Student: Which surface does the binder cover on this target, a DUF7700 domain-containing protein from Nocardiaceae?

Target: MLDDHVHPYRLGIPFDVMPVPVVPEHCVSLDAGPIRFTVESRTLTNDIMMRGLADAGMATPDPEYVASLDLDDSGMSLHVSGVADGLEYLRFDCFESEPHYHYIDHARGVNTVVRIDDVAEPDPAEWAIARMESRLPEMLEQAGASELAAVVRARWTEVEPAIAPVAELLRGNRR

Starting binder, a 65-residue minibinder: MKSEEEKVIEFGMALLRYFAKKNGISSSKLTPQAREILERLVKEYPGDPKKVLDEFVSFLKIVLF

Tutor: The site spans helices, strands and loops, mixing nonpolar side chains with charged ones. All structures and outcomes here are model predictions, and experiments might disagree.

Student: Is binding lower or higher after the binder swaps I37Y and L64M?

Tutor: Neither; it is predicted to be essentially the same. The binder has no reliable placement before or after these swaps in its second and third helices, so both are dropped.

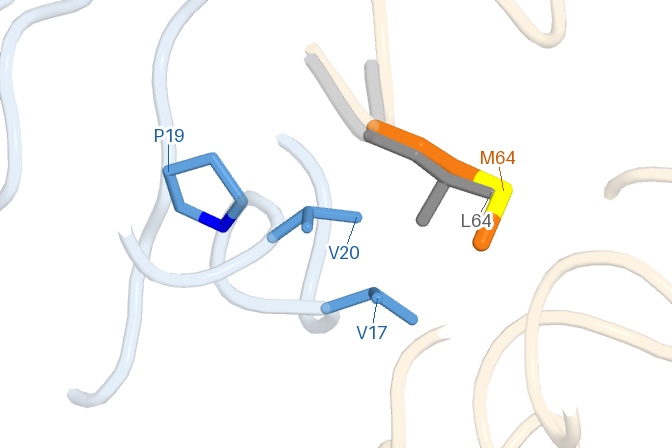
L64M, with the old side chain in gray, the new in orange, and target Val17, Pro19 and Val20 in blue. Throughout, dashed lines are the polar contacts of just the one model drawn; the text goes by what most predictions agree on, which may be fewer bonds.

Student: Is binding impaired by P49S with S58D?

Tutor: No, predicted binding is unchanged. The third helix trades a proline for serine and gains an acid, but its position stays uncertain. Neither is kept.

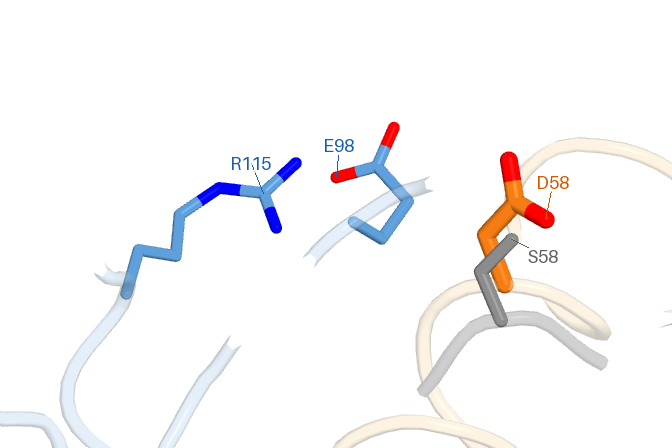
S58D with target Glu98 and Arg115.

Student: Would a K29R, K50H variant be preferred over the best design so far?

Tutor: No; neither design is expected to bind better. Replacing these helical lysines leaves the docking unresolved, so the starting design stays.

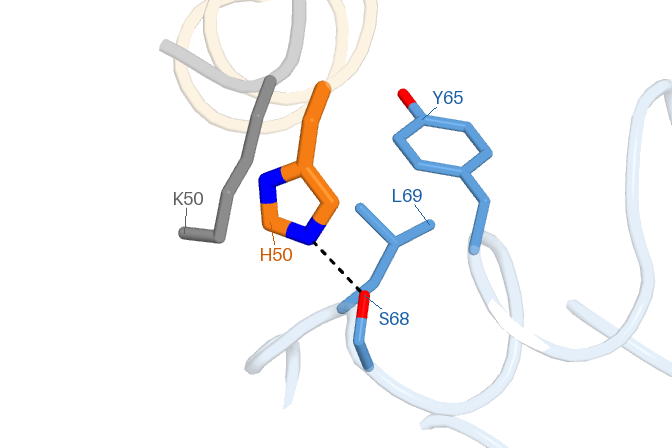
K50H with target Tyr65, Ser68 and Leu69.

Student: How do I25L and F65E change binding?

Tutor: They leave modelled binding as is, and are dropped. Making the terminal aromatic residue acidic is drastic chemistry, but without a dependable complex it says little about that position.

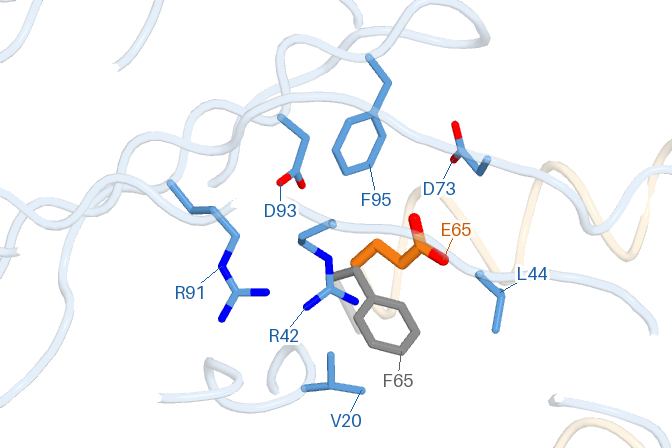
F65E with target Arg42, Leu44, Arg91 and Phe95.

Student: Is binding lower or higher after N23D, L30K and F59H?

Tutor: About the same, by prediction. Each helix becomes more polar, yet there are still no trustworthy contacts to compare. None is retained.

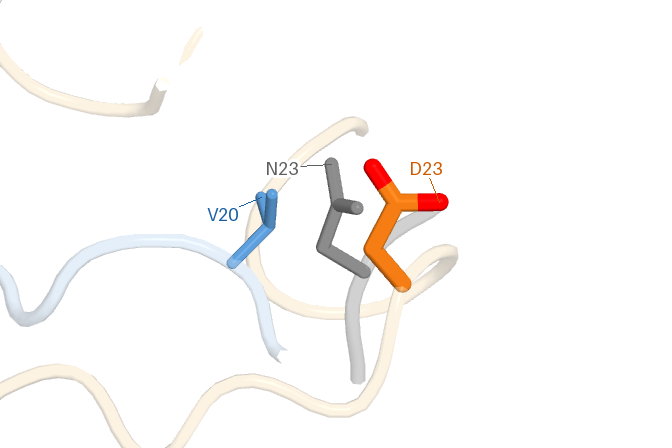
N23D with target Val20.

Student: Do K61E and I62K impair binding?

Tutor: No, the computed outcome is about level. Reversing one charge and adding another in the third helix leaves the binder unplaced, and the starting sequence stands.

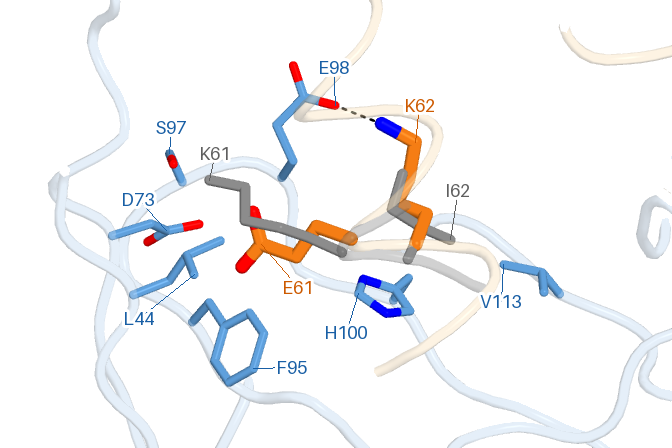
K61E and I62K with target Asp73, Glu98, His100 and Val113.

Student: Would an A14W, Y18F, N23Y variant be preferred?

Tutor: Yes, it is predicted to bind far better, and the binder now has a defined position. On its first helix, Trp14 lies against target Met50, Leu53, Met58 and Pro61 and hydrogen-bonds to the backbone of Ala59. Binder Phe18 shares much of that patch, while Tyr23 meets target Val20. Large rings plausibly suit this greasy surface, though no swap can be credited alone. All three carry forward.

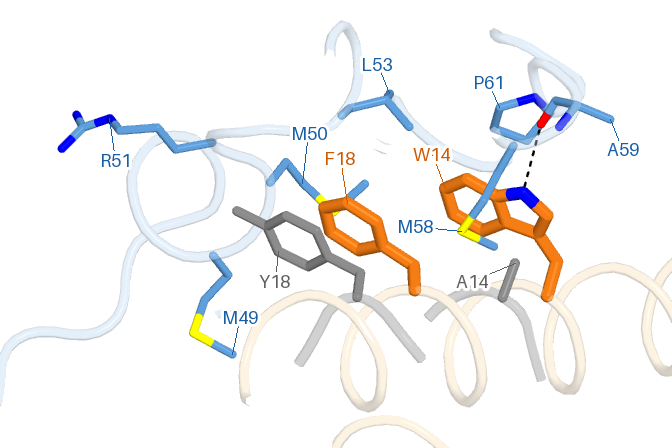
A14W and Y18F with target Met50, Leu53, Met58 and Pro61.

Student: What do L53I and D54N do to binding?

Tutor: They boost predicted binding, and both are kept. Binder Ile53 touches target Tyr65, as leucine does. Where aspartate only grazes the target, binder Asn54 hydrogen-bonds to the backbone of target Ser68 and Asp70. An amide can donate hydrogen bonds and avoids repelling Asp70, which may help, although the swaps come together and contacts shift elsewhere too.

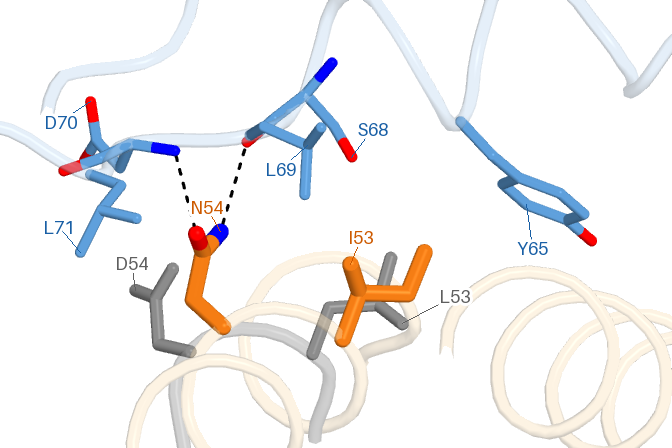
L53I and D54N with target Tyr65, Ser68, Leu69 and Asp70.

Student: Is binding lower or higher after K21N and V63W?

Tutor: Lower in the prediction, so both are discarded. Binder Lys21 reaches the backbone of target Ala56 and rests on Met58; the shorter asparagine hardly reaches Ala56. Binder Trp63 keeps valine's contact with target Phe15 but loses its backbone hydrogen bond to Asn111. Either lost reach or added bulk could be responsible.

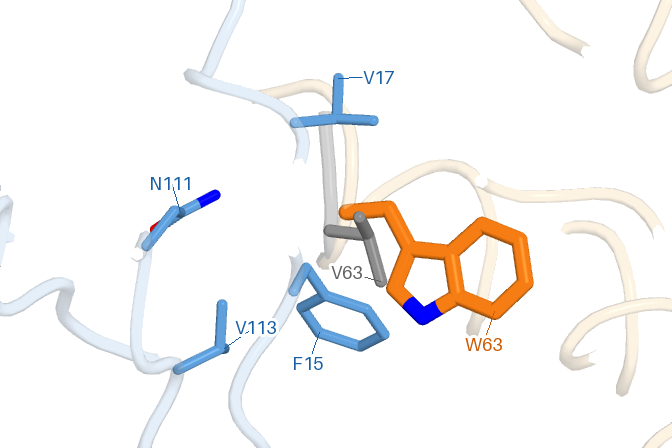
V63W with target Phe15, Val17, Asn111 and Val113.

Student: Is binding impaired by L30A with F65I?

Tutor: Yes, severely, according to the model. At the binder's tip, Ile65 retains phenylalanine's contacts with target Arg42, Leu44 and Phe95 but loses Val20 and Met49, perhaps filling that space less well. Binder Ala30, though smaller, still touches target Phe15 and Val17. Binder Asn54 also loses its hydrogen bonds. Neither swap stays.

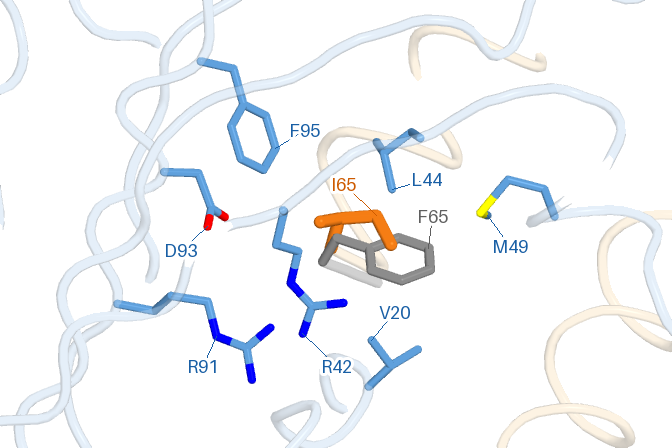
F65I with target Val20, Arg42, Leu44, Met49 and Phe95.

Student: Would an I53N, I62V variant be preferred?

Tutor: No; neither design is predicted to bind better, so nothing changes. Binder residue 53 trades contact with target Tyr65 for a hydrogen bond to Ser68. Binder Val62 keeps the backbone bond to target His100, and touches Glu98 instead of Val113. These exchanges may roughly cancel.

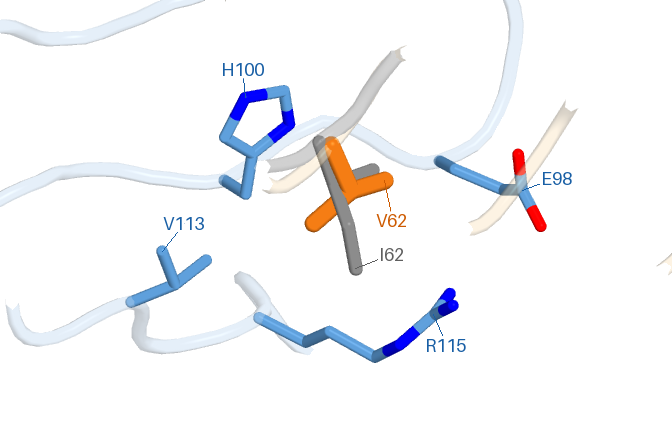
I62V with target Glu98, His100 and Val113.

Student: How do F11Y and I25K change binding?

Tutor: They erode predicted binding sharply and are dropped. In the first helix, binder Tyr11 keeps phenylalanine's contacts with target Pro61, Tyr65 and Val66, even adding a backbone hydrogen bond to Val66. The binder's loop residue 25 loses its snug contact with target Val20, and binder Trp14 and Leu15 leave target Met50. Polar groups may fit these nonpolar spots poorly.

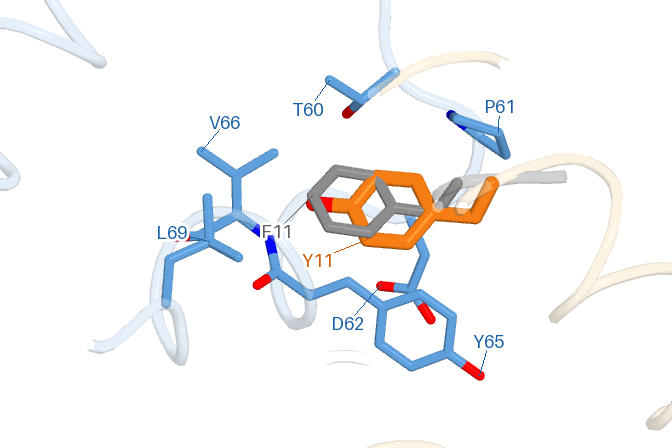
F11Y with target Pro61, Tyr65 and Val66.

Student: Is binding lower or higher after F19P and F65M?

Tutor: Lower, as modelled, and neither is kept. Binder Phe19 rests on target Met49, whereas proline makes no lasting contact and may distort the first helix; binder Trp14, Leu15 and Phe18 all lose target Met50. Binder Met65 gains a hydrogen bond to target Arg42 but gives up Val20, Leu44 and Met49.

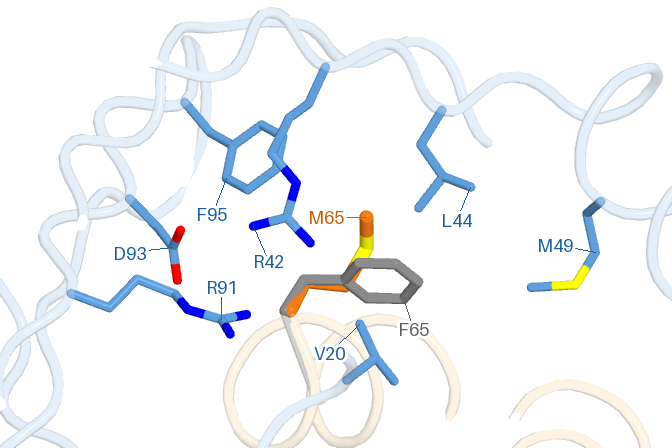
F65M with target Val20, Arg42, Leu44 and Met49.

Student: Do K22R and F59L impair binding?

Tutor: Yes, the predicted loss is large, so both are rejected. Binder Lys22 hydrogen-bonds to the backbone of target Ile48, Met49 and Arg51. Arginine only brushes that region, so charge alone seems insufficient. Binder Leu59 touches target Phe15 as phenylalanine does, but the first helix again loses target Met50.

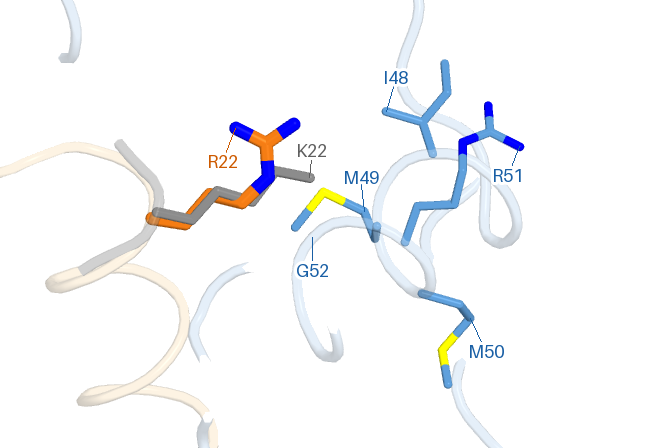
K22R with target Ile48, Met49, Arg51 and Gly52.

Student: Would an L30F, E44K variant be preferred?

Tutor: Yes, it is expected to bind better, and both carry forward. Binder Phe30 keeps leucine's contacts with target Phe15 and Val17 and adds a backbone-to-backbone hydrogen bond with Asp16. Binder Lys44 meets target Pro8, where glutamate has no stable contact. Binder Gln33, Ile37 and Leu41 also engage this target loop, so closer seating of the second helix may outweigh binder Lys61's lost salt bridge to target Glu98.

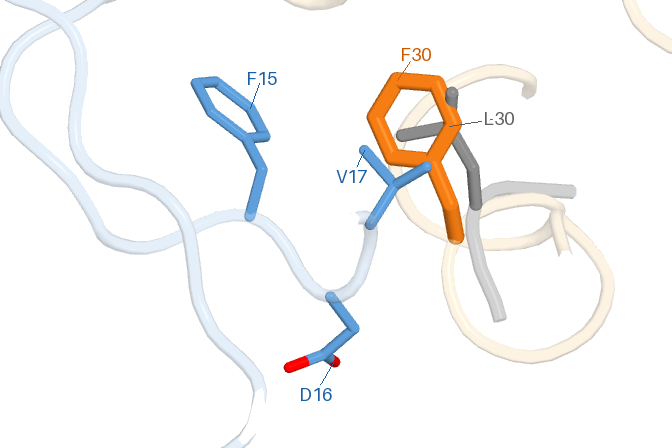
L30F with target Phe15, Asp16 and Val17.

Student: What do R17N and S58R do to binding?

Tutor: They leave predicted binding as is, and are not adopted. Binder Asn17 lies closer against target Met58 than arginine does. Binder Arg58 forms a salt bridge with target Glu98, replacing serine's hydrogen bonds to Tyr9 and Glu98, apparently an even trade.

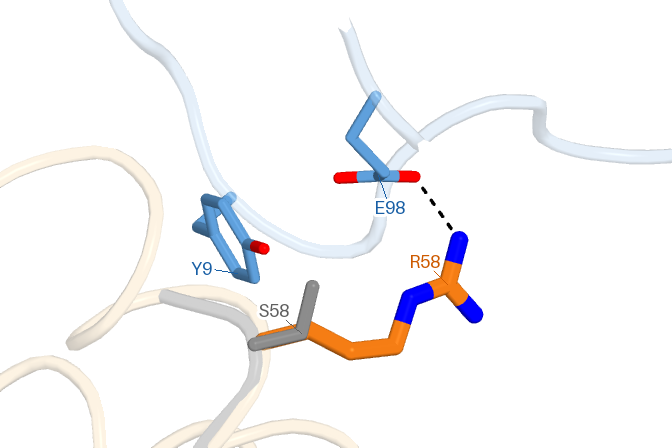
S58R with target Tyr9 and Glu98.

Student: Which design is best overall?

Tutor: The one carrying A14W, Y18F, N23Y, L30F, E44K, L53I and D54N. It is predicted to bind far better than the start, with a confidently modelled interface.

Final binder: MKSEEEKVIEFGMWLLRFFAKKYGISSSKFTPQAREILERLVKKYPGDPKKVINEFVSFLKIVLF

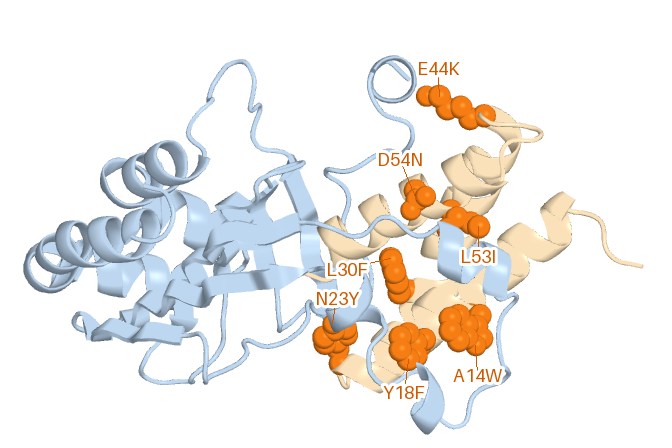
The final complex, with the target pale blue, the binder pale orange and side chains that differ from the start as orange spheres.

Student: So what does this target want from a binder?

Tutor: The predictions favor aromatic binder residues at 14 and 18 over target Met50, Leu53 and Met58, flanked by Phe11 and Phe19, with Tyr23 and Ile25 covering target Val20. They favor binder Phe30 against target Phe15 and Val17, Lys44 by target Pro8, and a terminal Phe65 among target Val20, Leu44 and Met49. For bonding to the target's backbone, they favor lysines at binder positions 21 and 22 and a neutral amide at 54.

Binder positions 17, 53, 58 and 62 appear more tolerant. Since the swaps come in groups, individual blame is uncertain, but the predictions argue against shrinking residues 30 or 65, adding polarity at 11 and 25, putting proline in the first helix, replacing those two lysines, or loosening the hold on target Met50.